The surface that this nanobody covers on its target, a CENP-V/GFA domain-containing protein from Rhodobacterales, has two main parts: a loop rich in histidine and other aromatic residues, and a C-terminal helix that mixes leucines with charged side chains. A helix earlier in the chain adds a polar patch. All structures and outcomes described here are predictions, and no experiment supports the judgments of interface quality.

Target sequence: MSELRTGGCLCGAVRFSARVEAGLQACHCRQCQQWTGGGPLFVAHVAEMQITQGEDALHSYHASHWGERITCATCGSTLWWKMQGKPTRGVAAGLLDDQAGLTVTEEIFVDYRPDWLPAFEGATQSTEAQEEAKLRAYLEREST

Starting nanobody: EVQLVESGGGLVQAGGSLRLSCVASGIDLSDYETAWYRQPPGNERDWVATIIWSIGLYADSVKGRFTVSRDNAKNTLYLQMNSLEPEDTATYYCWDQRGDIWGQGTLVTVSS

Co-folded model of the target and the binder:
Amino acid sequence: MSELRTGGCLCGAVRFSARVEAGLQACHCRQCQQWTGGGPLFVAHVAEMQITQGEDALHSYHASHWGERITCATCGSTLWWKMQGKPTRGVAAGLLDDQAGLTVTEEIFVDYRPDWLPAFEGATQSTEAQEEAKLRAYLEREST
Amino acid sequence: EVQLVESGGGLVQAGGSLRLSCVASGIDLSDYETAWYRQPPGNERDWVATIIWSIGLYADSVKGRFTVSRDNAKNTLYLQMNSLEPEDTATYYCWDQRGDIWGQGTLVTVSS
Repeated sequence: MSELRTGGCLCGAVRFSARVEAGLQACHCRQCQQWTGGGPLFVAHVAEMQITQGEDALHSYHASHWGERITCATCGSTLWWKMQGKPTRGVAAGLLDDQAGLTVTEEIFVDYRPDWLPAFEGATQSTEAQEEAKLRAYLEREST
Repeated sequence: EVQLVESGGGLVQAGGSLRLSCVASGIDLSDYETAWYRQPPGNERDWVATIIWSIGLYADSVKGRFTVSRDNAKNTLYLQMNSLEPEDTATYYCWDQRGDIWGQGTLVTVSS
């Protein structure tokens, strides 16, 4: 079940509240590794989110027709990945004030996991090809 | 030292075809999504097509006429443009998700 949680960036300029699912996704894609600088992006899925402070302090990097990566313009904190035209966001789990009960339940793009980073026990795994198949199926449903 | 270099533009009559190329150096286009944009004279830059993995996405105005593709061995993005209309006249730009650089673009002029 999801719970209402709060969070924010390192400097406090950006604050938010969101309904957060307890299962985290570790995204090992190359872009997430480069963006975090420390391994995967640990994604907390939210269906609903309210920016309570600092909406004007958001920086969008490589905004495209598809999606964008949002960073705090003041301190550089990784905030969330956002799909264009959708309300859902993948929020960096480290931003949450209270992280109790969160666990990594899924790893994606595991073919890019570096050898120095062990897998998470009990998490499901998917490769890049499996993620491509999911996107293709989604787009087929939306176009019919 | 990242470069995106577009080519293949030119003057073509309505109903004609052109194939645009975008050769990348300093980055690998296969890592994520890449796209074509166009800027009609006196107007803002508009999205045309995106390729992510092997999946092409298109603006409504070009769907069915344009095809985006990528040749990873040549590090090249292509845009096949068929059934060209005067409204397709624009400078066409290649974009990569990581790219900080828009190339000089390649001009496509479609005459009636």

Residues are numbered sequentially along each chain, without an antibody scheme. In the starting model, binder CDR2 residues Trp53, Ser54, Ile55 and Leu57 meet the C-terminal helix. Binder Glu33, Trp47, Trp95, Gln97 and Arg98 engage the target loop, which spans Tyr61 to Trp66. Each variant modifies the running best, initially this starting design.

## Variant 1: positions 53 and 97

With arginine in place of Trp53 and serine in place of Gln97, the modelled interface deteriorates sharply. Trp53 lies against target Phe109, Glu128, Glu131, Glu132 and Leu135, while Gln97 hydrogen-bonds to target Gln31 and His62. Arginine might seem suited to the glutamates, but the variant has no reliable pose in which to examine that pairing, and it is discarded.

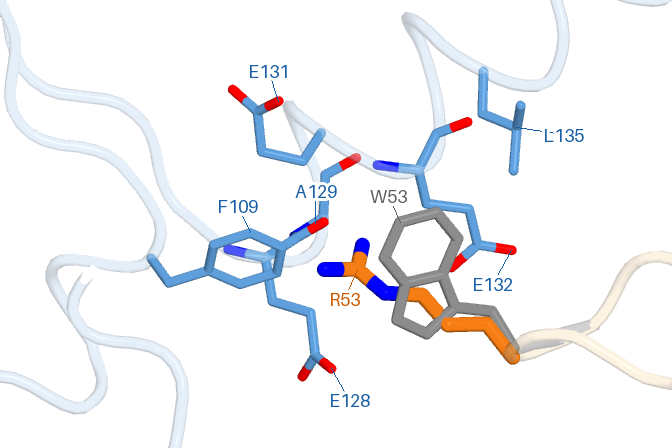
Arginine (orange) in place of Trp53 (gray), laid onto the earlier pose, with target residues including Phe109, Glu128 and Glu132 in blue. Here and below, any dashes link polar atoms that lie close in one sampled model; the text counts only contacts that most of the models share.

## Variant 2: positions 57 and 97

Tyrosine in place of Leu57, together with serine in place of Gln97, makes the modelled interface deteriorate. Leu57 ordinarily touches target Trp66 and Leu139, bridging loop and helix. The new placement is uncertain, but tyrosine may fit that junction poorly, and serine may be too short to reach glutamine's partners.

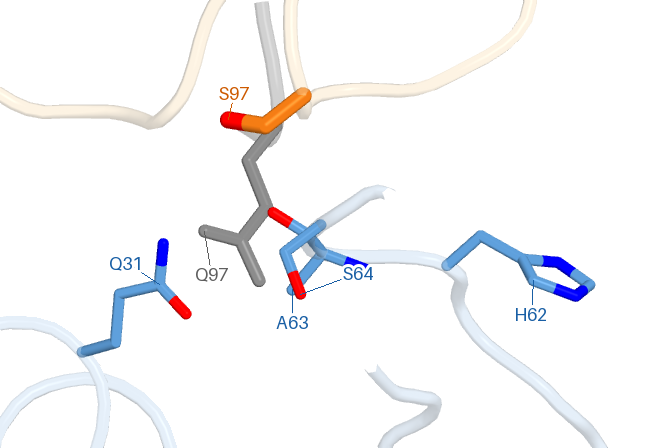
Serine in place of Gln97, near target Gln31, His62 and Ser64.

## Variant 3: positions 52 and 100

This variant has phenylalanine in place of Ile52 and glutamate in place of Asp100, and its modelled interface deteriorates. Both original residues only graze the target, whereas Phe52 rests on target Trp66 and Glu100 on target Tyr61. Binder Glu33 and Gln97 also gain hydrogen bonds to the target loop's backbone. However, the backbones of binder Gln97 and Arg98 lose their bonds to target His62, which may matter more than the additions.

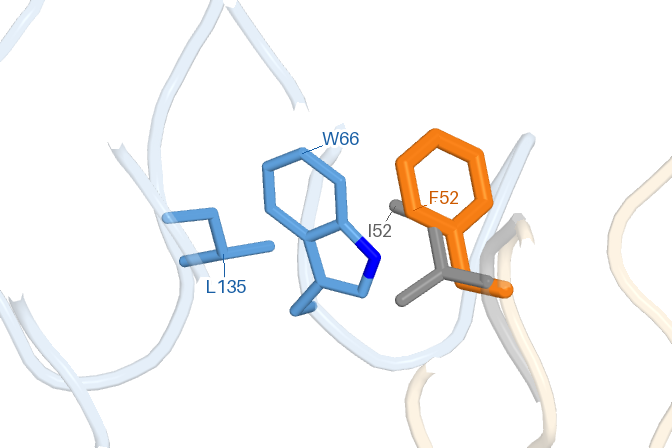
Phenylalanine in place of Ile52, beside target Trp66 and Leu135.

## Variant 4: positions 31 and 52

When alanine in place of Asp31 accompanies phenylalanine in place of Ile52, the modelled interface deteriorates. Asp31 only brushes target Gln31, and no dependable new contacts are available. Two setbacks with Phe52 suggest that a ring is unwelcome near target Trp66, although neither isolates it.

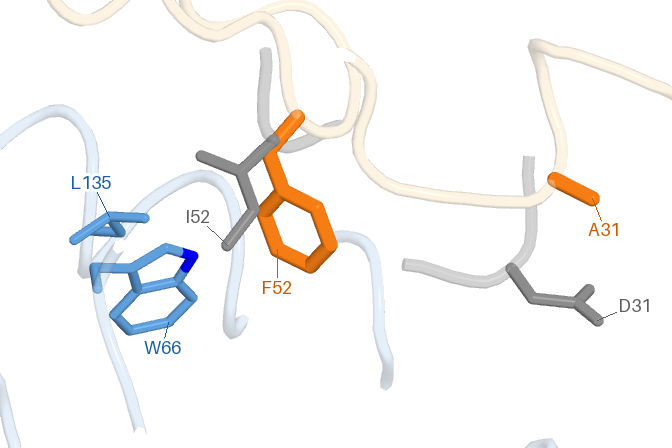
Phenylalanine in place of Ile52 and alanine in place of Asp31, with target Trp66 and Leu135.

## Variant 5: positions 32 and 54

Phenylalanine in place of Tyr32 and glycine in place of Ser54 cause the modelled interface to deteriorate greatly, leaving no trustworthy pose. Tyr32 leans on target Gln31, which phenylalanine could plausibly also do. Glycine, however, lacks the hydroxyl through which Ser54 bonds to target Glu132 and Arg136, and it may also loosen CDR2.

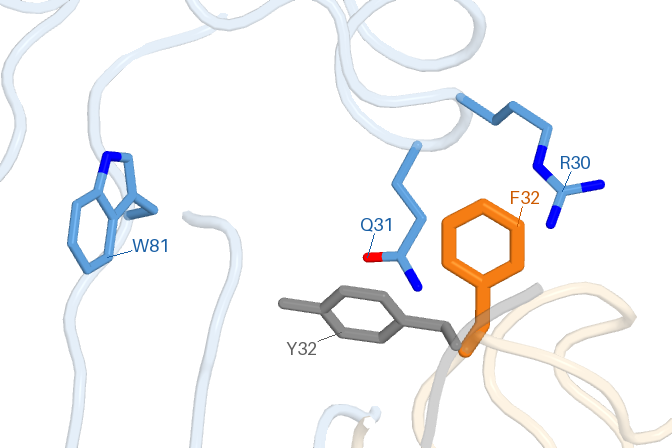
Phenylalanine in place of Tyr32, near target Arg30, Gln31 and Trp81.

## Variant 6: positions 33 and 100

With lysine in place of Glu33 and glutamate in place of Asp100, the modelled interface deteriorates severely. Glu33 hydrogen-bonds to target Ser64, while Asp100 scarcely reaches target His62. The variant cannot be placed with confidence, but reversing the charge at position 33 removes a hydrogen-bond acceptor and seems the more disruptive change.

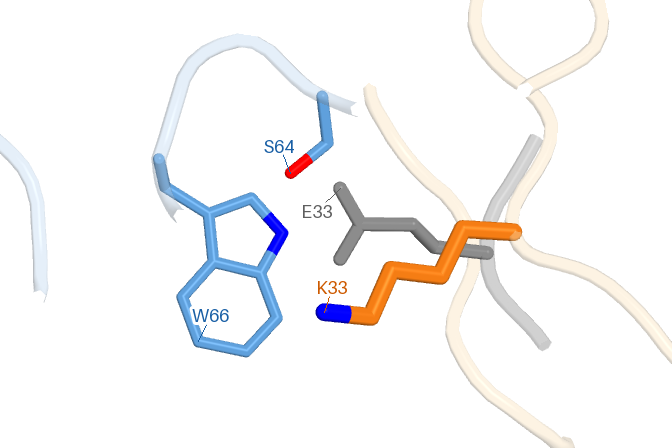
Lysine in place of Glu33, beside target Ser64 and Trp66.

## Variant 7: positions 57 and 95

Threonine stands in place of Leu57 and valine in place of Trp95, and the modelled interface deteriorates. The original side chains cover target Trp66 and Leu139, and target Ser64, respectively. Smaller, beta-branched residues probably cover less of this surface, though the resulting arrangement is unresolved.

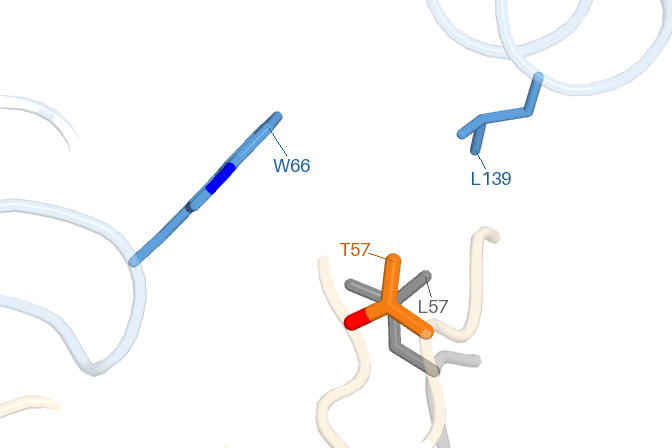
Threonine in place of Leu57, with target Trp66 and Leu139.

## Variant 8: positions 33 and 55

Given methionine in place of Glu33 and asparagine in place of Ile55, the modelled interface deteriorates steeply. No convincing pose emerges. Methionine is a poor substitute in the hydrogen bond to target Ser64, and asparagine brings a polar amide where Ile55 nestles against target Glu132, Leu135 and Arg136. Either mismatch could be responsible.

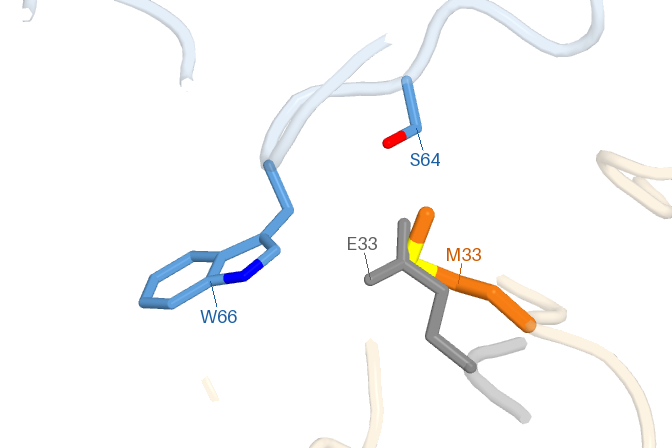
Methionine in place of Glu33, laid onto the earlier pose beside target Ser64 and Trp66.

## Variant 9: positions 55 and 100

Valine in place of Ile55 is paired with threonine in place of Asp100, and the modelled interface deteriorates. Valine remains hydrophobic but offers one carbon fewer to the helix around target Leu135. With the pose in doubt, an effect of losing Asp100's charge near target His62 cannot be excluded.

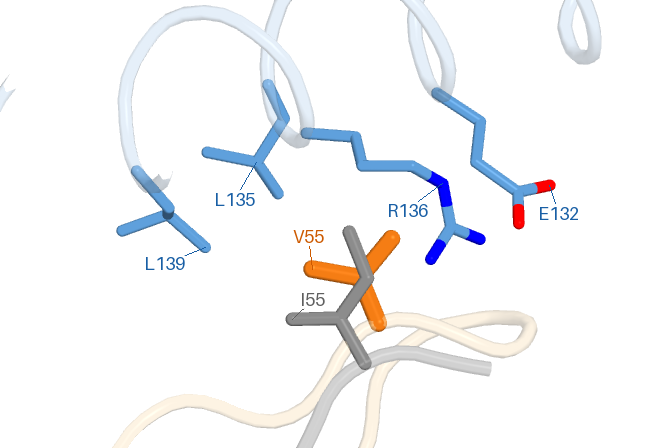
Valine in place of Ile55, near target Glu132, Leu135, Arg136 and Leu139.

## Variant 10: positions 33 and 54

With serine in place of Glu33 and alanine in place of Ser54, the modelled interface deteriorates drastically. The new contacts cannot be established. Shortening residue 33 probably breaks its bond to target Ser64, and alanine has no hydroxyl for target Glu132 and Arg136, so both halves of the site may suffer together.

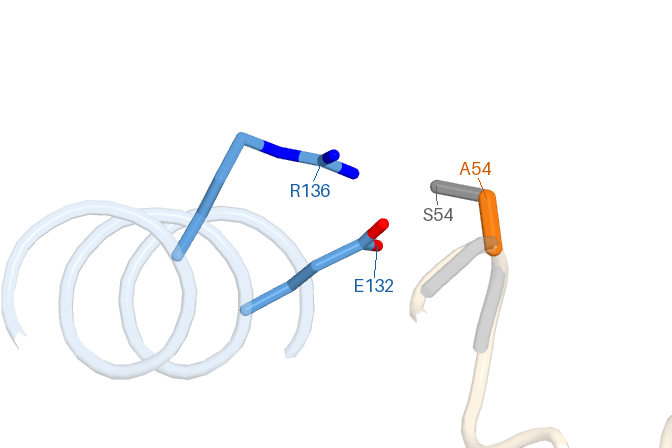
Alanine in place of Ser54, beside target Glu132 and Arg136.

## Variant 11: positions 54 and 96

Putting phenylalanine in place of Ser54 and histidine in place of Asp96 makes the modelled interface deteriorate sharply, with no credible placement. A bulky ring seems ill suited to serine's polar niche by target Glu132 and Arg136. Asp96 has no persistent target contact, but might help shape CDR3.

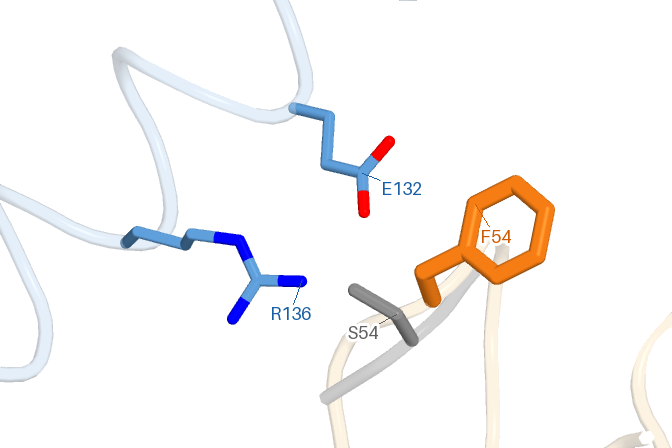
Phenylalanine in place of Ser54, beside target Glu132 and Arg136.

## Variant 12: positions 50 and 98

Here lysine appears in place of Thr50 and asparagine in place of Arg98, and the modelled interface deteriorates greatly. Thr50 makes no regular contact, and Arg98 bonds to target His62 through its backbone, which asparagine could also do. The old contacts therefore do not explain the result, and the new pose is unreliable. The starting design remains the running best.

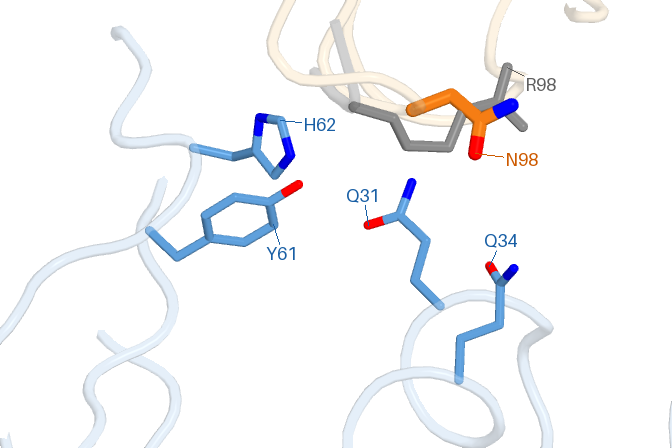
Asparagine in place of Arg98, laid onto the earlier pose near target Gln31, Gln34, Tyr61 and His62.

## Variant 13: positions 33 and 97

With asparagine in place of Glu33 and isoleucine in place of Gln97, the modelled interface deteriorates. Although the geometry is uncertain, asparagine may fall short of target Ser64, and isoleucine cannot reproduce glutamine's side-chain hydrogen bond to target Gln31.

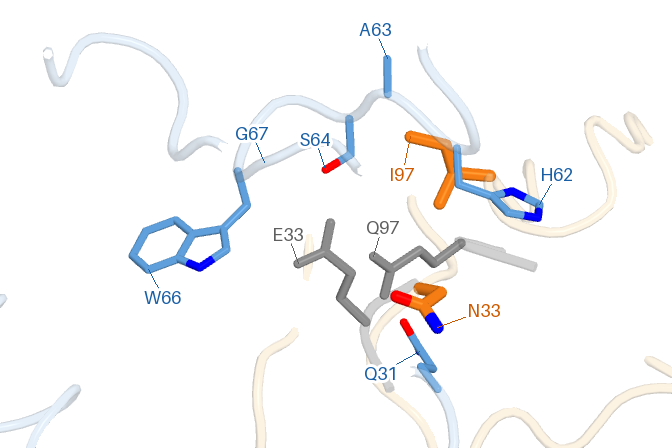
Isoleucine in place of Gln97 and asparagine in place of Glu33, laid onto the earlier pose near target Gln31, His62, Ser64 and Trp66.

## Variant 14: positions 32 and 53

Aspartate in place of Tyr32, together with methionine in place of Trp53, makes the modelled interface improve. Asp32 only skims target Gln31. Met53 keeps contact with target Phe109, Glu128 and Glu132, but gives up Glu131, Leu135 and the hydrogen bond to Glu128. Binder Ser54 also loses its backbone bond to target Glu132.

These losses do not account for the gain. Flexible methionine may settle more easily against the helix, or aspartate may complement nearby target Arg30, but neither is tested alone. Both replacements pass into the running best.

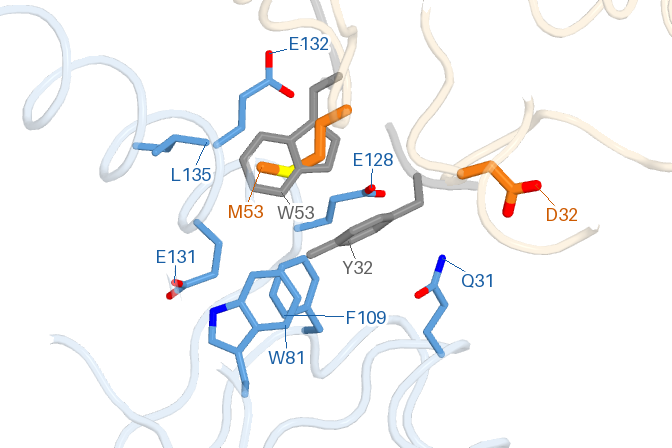
Methionine in place of Trp53 and aspartate in place of Tyr32, with target residues including Gln31, Phe109, Glu128 and Glu132.

## Variant 15: positions 55 and 99

With leucine in place of Ile55 and arginine in place of Gly99, the modelled interface improves over the running best. Leu55 retains contact with target Glu132, Leu135 and Arg136 and adds Leu139, perhaps because it branches farther from the backbone. Arg99, like glycine, hardly meets target His62. Elsewhere, binder Tyr37 gains a hydrogen bond to target His65, binder Gln97 bonds to the backbone of target Tyr61, and binder Arg98 settles against target Gln31. The credit cannot be divided, and both replacements are kept.

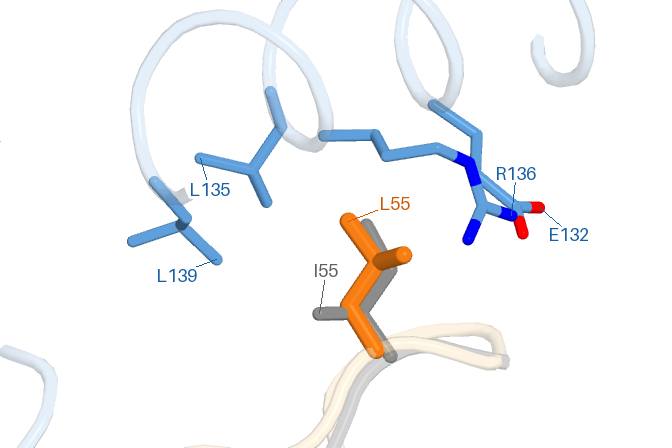
Leucine in place of Ile55, near target Glu132, Leu135, Arg136 and Leu139.

## What the predictions favor

Variant 15, carrying Asp32, Met53, Leu55 and Arg99, is the best overall. Its modelled interface improves greatly on the starting one, although confidence in it is moderate.

Final nanobody: EVQLVESGGGLVQAGGSLRLSCVASGIDLSDDETAWYRQPPGNERDWVATIIMSLGLYADSVKGRFTVSRDNAKNTLYLQMNSLEPEDTATYYCWDQRRDIWGQGTLVTVSS

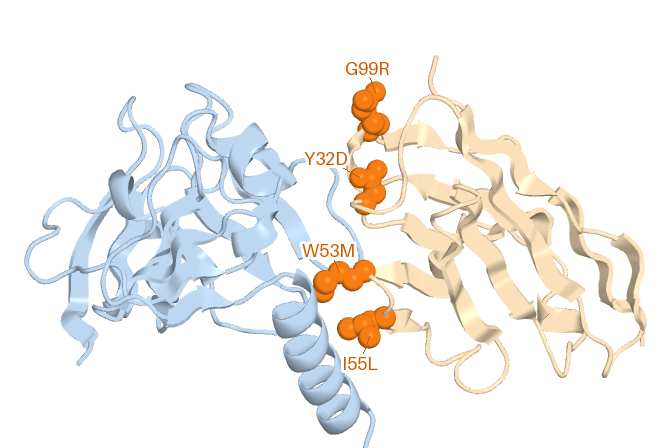
The final complex, with the target pale blue, the binder pale orange and side chains that differ from the start as orange spheres.

Against the target's C-terminal helix, the predictions favor nonaromatic hydrophobic side chains around a small polar one. Binder Met53 lies on target Glu132, Ser54 hydrogen-bonds to it, Leu55 reaches target Leu135 and Leu139, and Leu57 joins Ile52 against target Trp66.

Along the target loop, they favor hydrogen bonds supported by aromatic packing. Binder Glu33 and Trp95 meet target Ser64, binder Tyr37 and Trp47 meet target His65, and binder Gln97 and Arg98 bond to target Tyr61 and His62, largely through backbone atoms. At the polar patch, binder Asp31 forms a salt bridge with target Arg30, despite the like charge of target Glu128 nearby, and binder Arg98 bonds to target Gln34.

Because all replacements come in pairs, the cautions are inferences. The predictions disfavor giving up the binder's Glu33, Ser54 or Gln97, placing phenylalanine at 52, shortening the hydrophobic side chain at 55, or introducing a hydroxyl-bearing residue at 57. They also suggest that extra contacts are a poor trade for CDR3's backbone bonds to target His62.